Substitutions in a minibinder against a Nitrospirota DUF6933 protein

The starting design is a 71-residue minibinder that lays its first and third helices against a mostly helical face of the target, a DUF6933 domain-containing protein from Nitrospirota. All structures and changes in binding here are computed, not measured.

Target: MRIIHCTKKLLKELDVSLVEPDKIPQPTEGLGNWYANLLRIDRRKCLLFTNEKSLYTFLIPKVLKANLKNIEEEFLIHLSYNLQNEGFGLEVINKIMQEYQEIGFAKTSNRQVLGSMNEFAFQYEVLIEQKEGLENIRILELNKHINRTIMGALKYKYPIEALRNLLKSH

Starting binder: MAKKKTTLERAAERLLERLAELAKEYGPEVEERIASRLAGIDPGVSPPSFLIQLASIEQDARELAEEKKKR

In silico complex, binder last:
Amino acid sequence: MRIIHCTKKLLKELDVSLVEPDKIPQPTEGLGNWYANLLRIDRRKCLLFTNEKSLYTFLIPKVLKANLKNIEEEFLIHLSYNLQNEGFGLEVINKIMQEYQEIGFAKTSNRQVLGSMNEFAFQYEVLIEQKEGLENIRILELNKHINRTIMGALKYKYPIEALRNLLKSH
Amino acid sequence: MAKKKTTLERAAERLLERLAELAKEYGPEVEERIASRLAGIDPGVSPPSFLIQLASIEQDARELAEEKKKR
Repeated sequence: MRIIHCTKKLLKELDVSLVEPDKIPQPTEGLGNWYANLLRIDRRKCLLFTNEKSLYTFLIPKVLKANLKNIEEEFLIHLSYNLQNEGFGLEVINKIMQEYQEIGFAKTSNRQVLGSMNEFAFQYEVLIEQKEGLENIRILELNKHINRTIMGALKYKYPIEALRNLLKSH
Repeated sequence: MAKKKTTLERAAERLLERLAELAKEYGPEVEERIASRLAGIDPGVSPPSFLIQLASIEQDARELAEEKKKR
């Protein structure tokens, strides 16, 4: 089982049971757990997902109630889109997808991850405004760009580099 | 007793629904592209590989639909 730590704002939109803090797995292998927040950009709801270990991040734009009801499915679908767009091989992505066959939800706790997510949210807002709204963006290319941003919380400088280092572990 | 569907199986079902909606919305050229790509998927493919291939087909179909809109 892997965890999506959801902000209070996101939890208000979800109907999910929460895993208690003492039962949250701390996996040493793979990508591990994720953080999620609900944003409003260009007057539309968007989901921001950030990997706890690497700060690898992607945005799902223009989410509706049906998407929120199926947040686990949306997470896997969009993770696959973004990893394929990064050029990862099918065998690597296959192993990653197998990690998330069972997903639980929990409250957030890591303030450094949340701080980095706030930085990502600001960058998305600025970049989307520069493109004159969500209808004018290529979300997979924007996500690719965001993961090439220097993060103060990372020893590796870029989230994409941190992600690649996690995947090199055998 | 029926087995509970996994998250991967539910995600694949959502992508199949989206592919059907795209085919219906954008007409026969998009429909043919989707059908051709689906027929190319190995019947024995694992659930994660199936999801990955469906995601690729959806991106291909959306790009084709966008090209048609710009004409």

Binder helix 1 runs along the target's acidic Glu72, Glu73 and Glu74 and hydrophobic Leu76 and Ile77. Helix 3 covers target Tyr81, Gln84, Asn94 and Met97. Each design modifies the template, meaning the best binder so far.

The first design is L51Y, in helix 3, where leucine only grazes target Leu76, Ile77 and Met97. There is reason to expect much weaker binding. No reliable bound structure emerges; perhaps a large ring with a hydroxyl suits this greasy spot poorly.

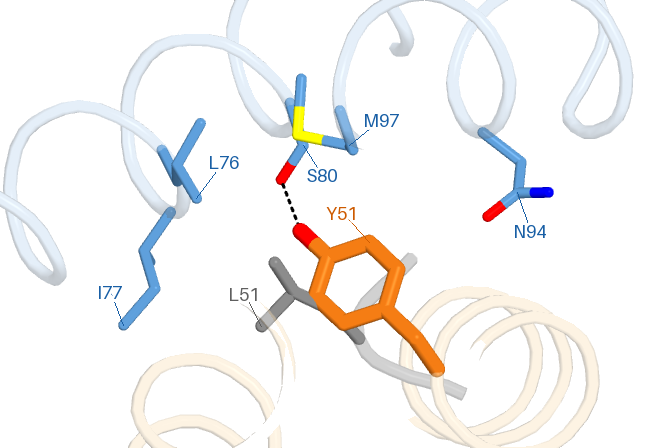
L51Y near target Leu76, Ile77 and Met97, with the old side chain gray, the new one orange and target residues blue. The close-ups each come from a single predicted structure, whose polar contacts are dashed; a bond that most other predictions lack is treated as absent in the text.

P48H replaces a helix 3 proline resting on target Asn94 and Gln98. The variant is predicted to engage the target far less strongly than the template. Its placement is uncertain, so contacts cannot explain why.

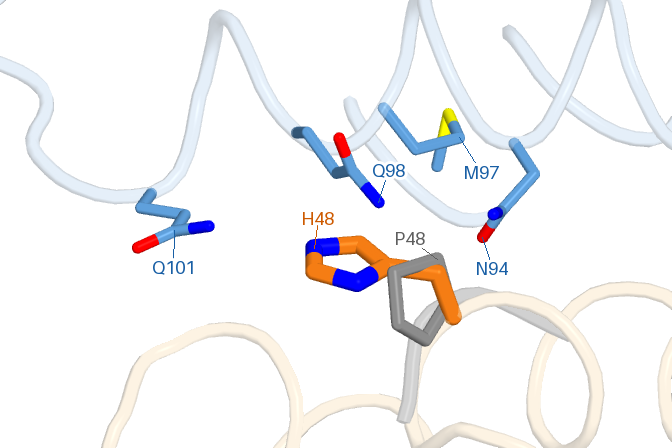
P48H beside target Asn94 and Gln98.

R10K/A11V alters helix 1, where Arg10 forms salt bridges with target Glu72 and Glu73, and Ala11 sits against target Glu73 and Ile77. The modelled variant associates much less readily, with no dependable pose. Lysine keeps the charge, so the cause may be lost arginine geometry or crowding by branched valine.

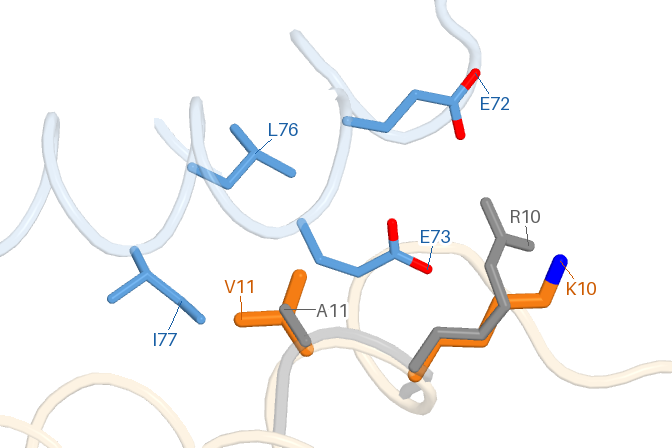
R10K/A11V with target Glu72, Glu73 and Ile77.

A11S/L51F revisits that alanine and the loosely fitted Leu51. The computed result is weaker binding. Ser11 keeps alanine's partners, Phe51 packs against target Leu76, Ile77, Ser80 and Met97, and binder Arg14 and Arg18 gain contacts with target Ile77 and Tyr81, respectively. These additions do not explain the decline, though burying serine's hydroxyl could be costly.

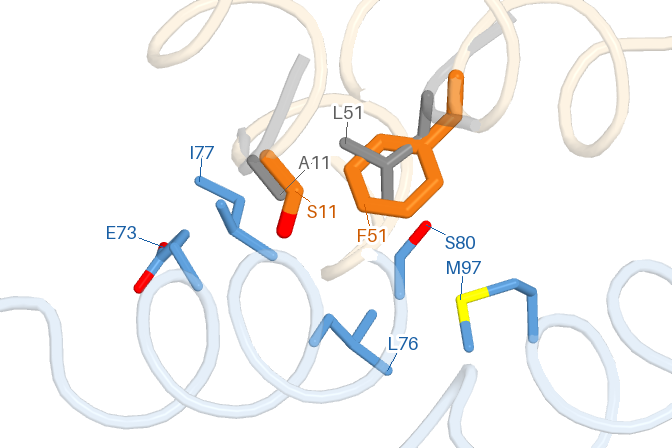
A11S/L51F among target Glu73, Leu76, Ile77 and Met97.

A55L/E58V changes helix 3 around target Tyr81, which Ala55 lies against and Glu58 hydrogen-bonds. In silico, affinity should fall sharply. No convincing complex forms. Leucine may not fit where alanine did, but the two effects cannot be separated here.

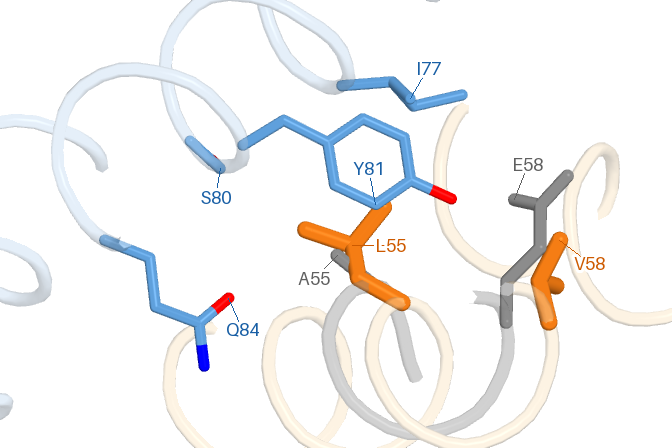
A55L/E58V around target Tyr81 and Gln84.

A11H/L15M replaces two helix 1 residues that touch target Ile77. With both applied, predicted binding drops steeply, and the binder finds no trustworthy position. Histidine plausibly crowds the close approach that alanine allows, although methionine may contribute.

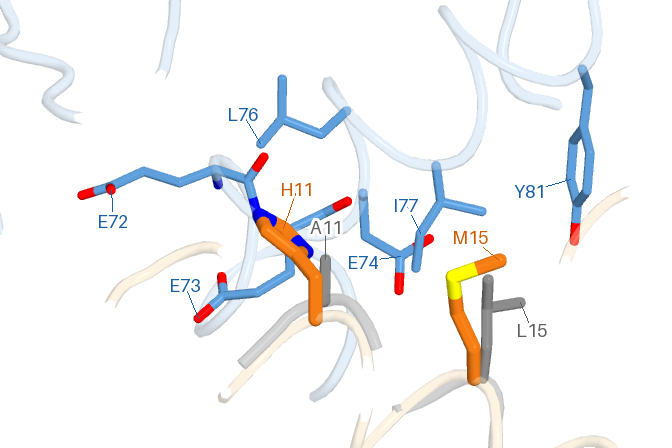
A11H/L15M laid onto the earlier design's pose, near target Glu73 and Ile77.

I52R/E58D changes Glu58 again, along with Ile52 in helix 3, which packs against target Gln84, Ile93, Asn94 and Met97. Binding is expected to be much weaker. Asp58 still hydrogen-bonds target Tyr81. Arg52 bonds to target Asn94 but leaves Met97, and the binder's loop residue Ser46 loses its bond to Asn94. A charge beside hydrophobic side chains is a plausible liability.

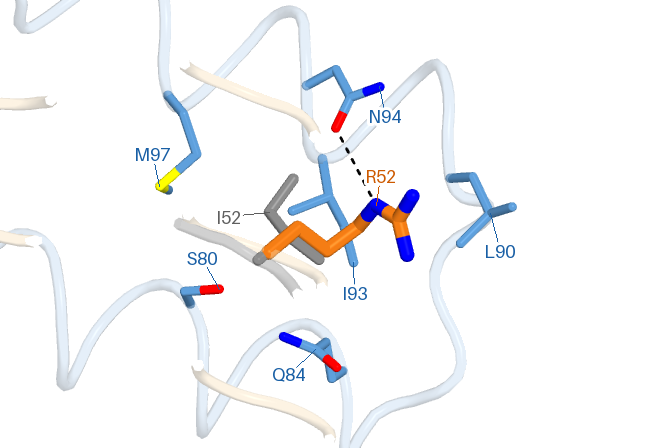
I52R among target Gln84, Ile93, Asn94 and Met97.

R14M replaces a helix 1 arginine that lies on target Asn70 and Glu73 and forms a salt bridge with Glu74. The variant is predicted to engage the target more strongly, and it becomes the template. Met14 gives up the bridge but packs across target Asn70, Glu73, Glu74 and Ile77. Covering that isoleucine with a flexible nonpolar chain probably outweighs an exposed charge pair.

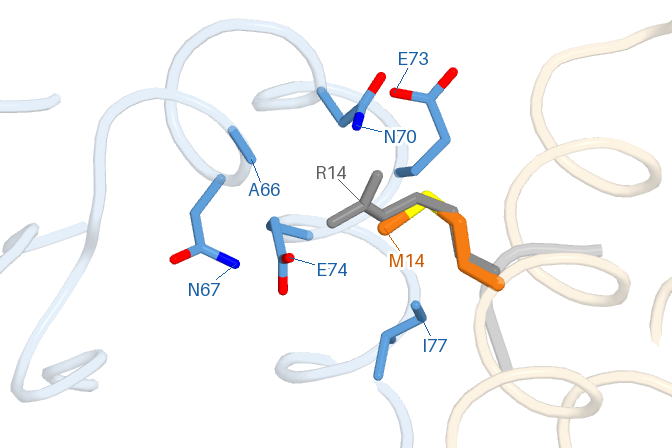
R14M over target Asn70, Glu73, Glu74 and Ile77.

M14A cuts that methionine, with its reach from target Asn70 to Ile77, back to a methyl group. In the model, association is far poorer. Ala14 merely brushes target Ile77, suggesting that methionine helps by covering surface and not just by removing arginine's charge.

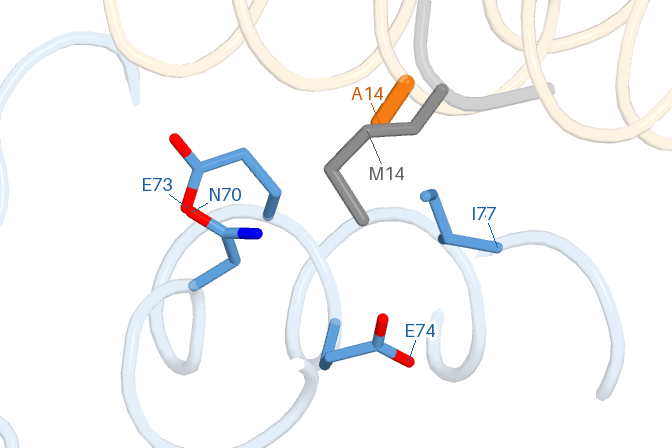
M14A facing target Asn70, Glu73 and Ile77.

S46K/S49V replaces serines in the loop and helix 3 that both hydrogen-bond target Asn94. Computed binding is essentially unaltered, so the template stays. Lys46 finds no steady partner, Val49 packs on target Leu90 and Asn94, and binder Glu66 pairs with target Arg138. The serine bonds seem dispensable, or else the new contacts compensate.

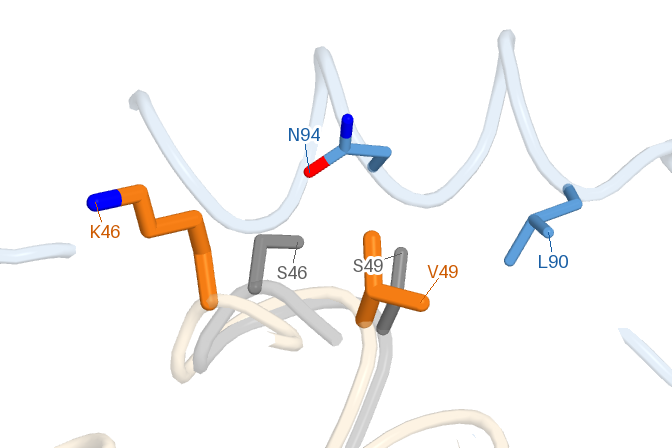
S46K/S49V near target Leu90 and Asn94.

L51F/A55K enlarges Leu51, near target Met97, and Ala55, against target Tyr81. In silico, this should lower affinity greatly. Phe51 touches target Ile77, Ser80 and Met97, while Lys55 lies along Ser80 and Tyr81 and bonds to Gln84. Binder Ile52 loses its backbone hydrogen bond to that glutamine, hinting that the added bulk displaces helix 3.

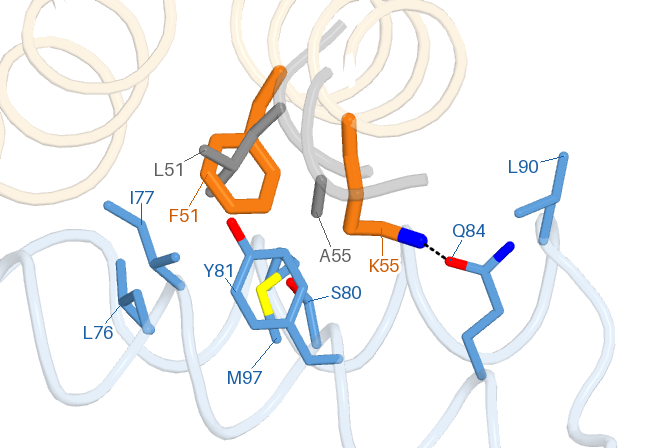
L51F/A55K beside target Ser80, Tyr81, Gln84 and Met97.

L15F/S49W puts aromatics in place of Leu15, on target Ile77, and Ser49, bonded to target Asn94. If both are applied, binding is predicted to go far down. No credible pose results. Either ring could be too large, even though position 49 has accommodated valine.

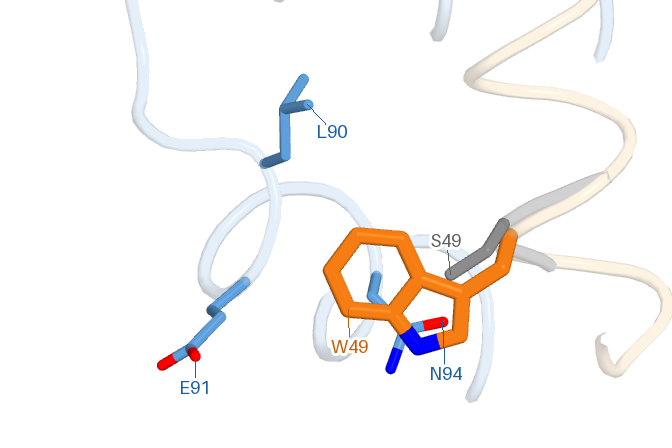
S49W near target Leu90, Glu91 and Asn94.

P48H/E58M again replaces the proline on target Asn94 and Gln98, now together with the glutamate on target Tyr81. Binding is expected to be neither stronger nor weaker, and the template is kept. His48 meets target Met97, Gln98 and Gln101, while Met58 and binder Leu15 pack on target Tyr81. Histidine's earlier showing therefore seems to depend on context, with Met14 or Met58 possibly offsetting it.

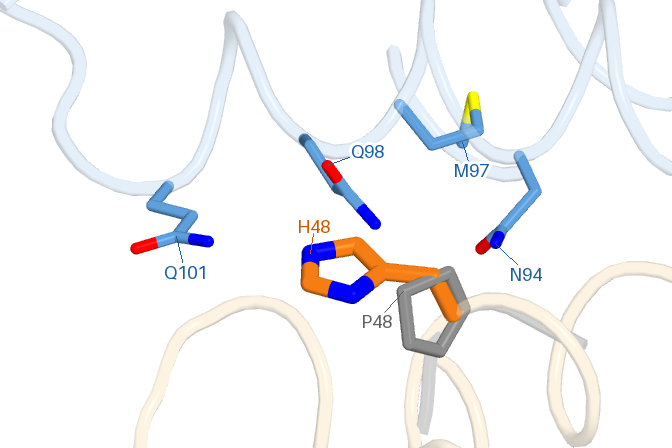
P48H with target Met97, Gln98 and Gln101.

I52M/Q59R replaces Ile52, which spans target Leu90, Ile93, Asn94 and Met97, and Gln59, farther along helix 3 on target Tyr81 and Leu140. The modelled variant engages the target much less strongly. Met52 no longer packs on Asn94 or Met97, and Arg59 keeps only Leu140. Withdrawal from either Met97 or Tyr81 could be responsible.

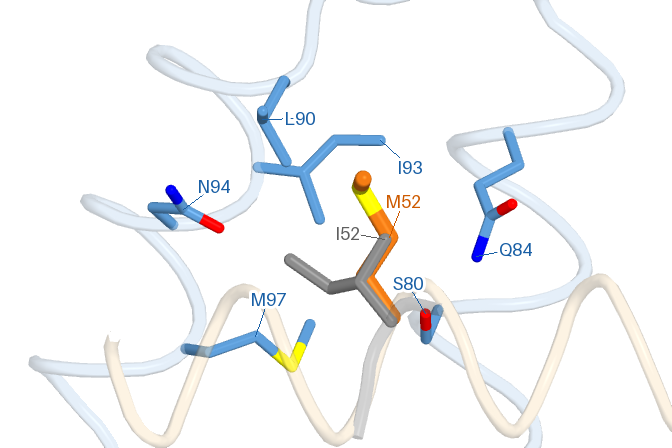
I52M among target Leu90, Ile93, Asn94 and Met97.

E58V/Q59L replaces both polar residues on target Tyr81. This variant is predicted to associate more readily and becomes the template. Val58 and Leu59 pack on the tyrosine, joined by binder Leu15, while the hydrogen bond to it and the contact with target Leu140 disappear. The ring apparently favors nonpolar company, though neither substitution can be credited alone. Valine's acceptability here also casts suspicion on A55L in the earlier pairing.

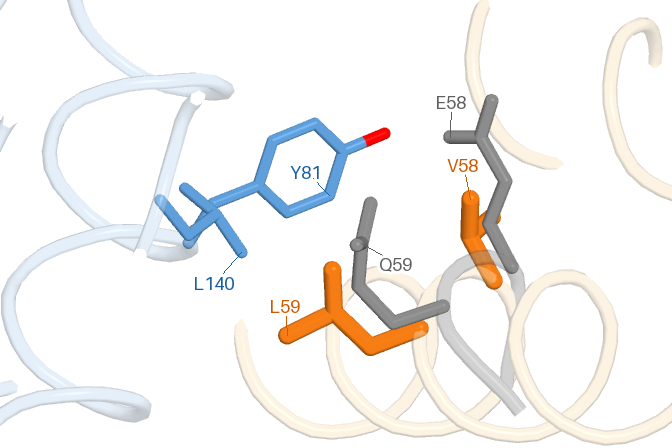
E58V/Q59L near target Tyr81 and Leu140.

T7A/L8H changes early helix 1, where Thr7 hydrogen-bonds target Glu72 and touches Glu73 and Leu76, and Leu8 contacts target Leu76 and Gln101. Computed binding is about the same, leaving the template in place. Ala7 retains only packing on Glu72, while His8 touches target Met97 and Gln101 and bonds to Met97's backbone. The gains and losses may cancel.

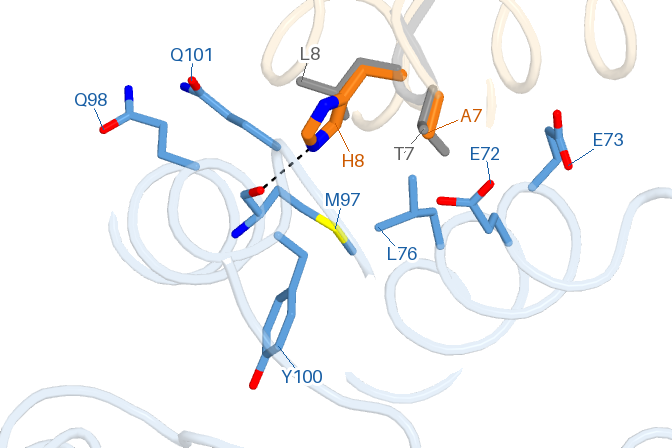
T7A/L8H near target Glu72, Leu76, Met97 and Gln101.

S46A/I52S shrinks Ser46, by now scarcely touching target Asn94, and Ile52, packed on target Ile93, Asn94 and Met97. In silico, affinity should hardly change, and neither substitution is kept. Ala46 has no stable contact. Ser52 preserves the backbone bond to target Gln84 and hydrogen-bonds Asn94, perhaps making up for the lost packing. Hydrophobic bulk here looks less essential than the longer replacements suggested.

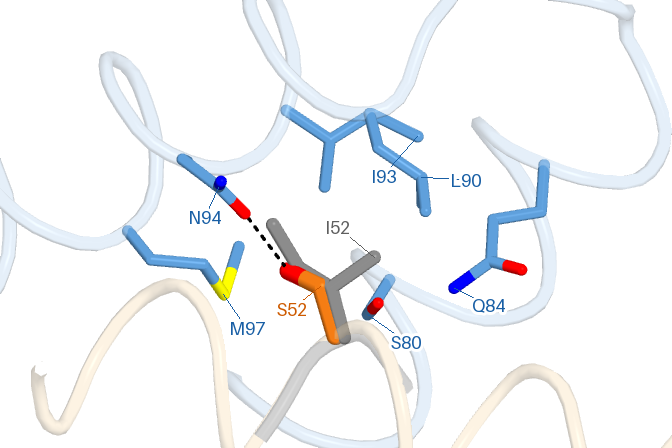
I52S beside target Gln84, Ile93, Asn94 and Met97.

The best design overall is R14M/E58V/Q59L, with a confidently modelled interface and far better predicted binding than the start.

Final binder: MAKKKTTLERAAEMLLERLAELAKEYGPEVEERIASRLAGIDPGVSPPSFLIQLASIVLDARELAEEKKKR

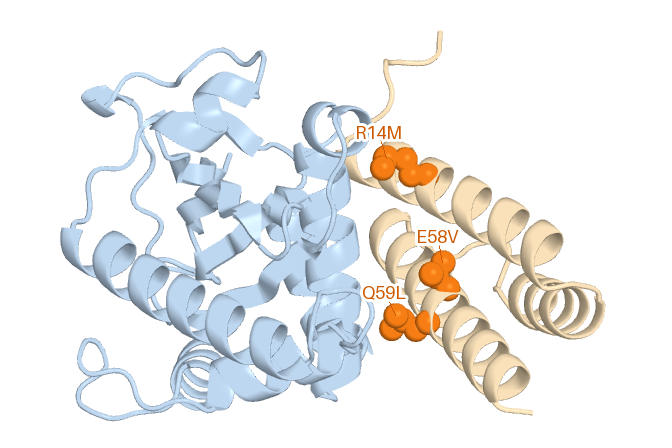
The final complex, with the target pale blue, the binder pale orange and side chains that differ from the start as orange spheres.

The predictions favor nonpolar cover over the target's Ile77 and Tyr81. On the binder, that means a long, flexible methionine at 14, leucine at 15, and valine and leucine together at 58 and 59. Around this core, the best model keeps salt bridges from binder Arg10 and Arg18 to the target's glutamates, and from binder Glu63 to target Arg138. Position 52 supplies a backbone bond to target Gln84, with isoleucine or serine as acceptable side chains. Positions 7, 8, 46 and 49 allow some variation.

The predictions favor keeping alanine at 11 and 55 and avoiding aromatics at 51, long side chains at 52, and alanine at 14. Proline remains the safer choice at 48. Most of these cautions come from paired substitutions, so they are less certain than the single-substitution evidence at position 14.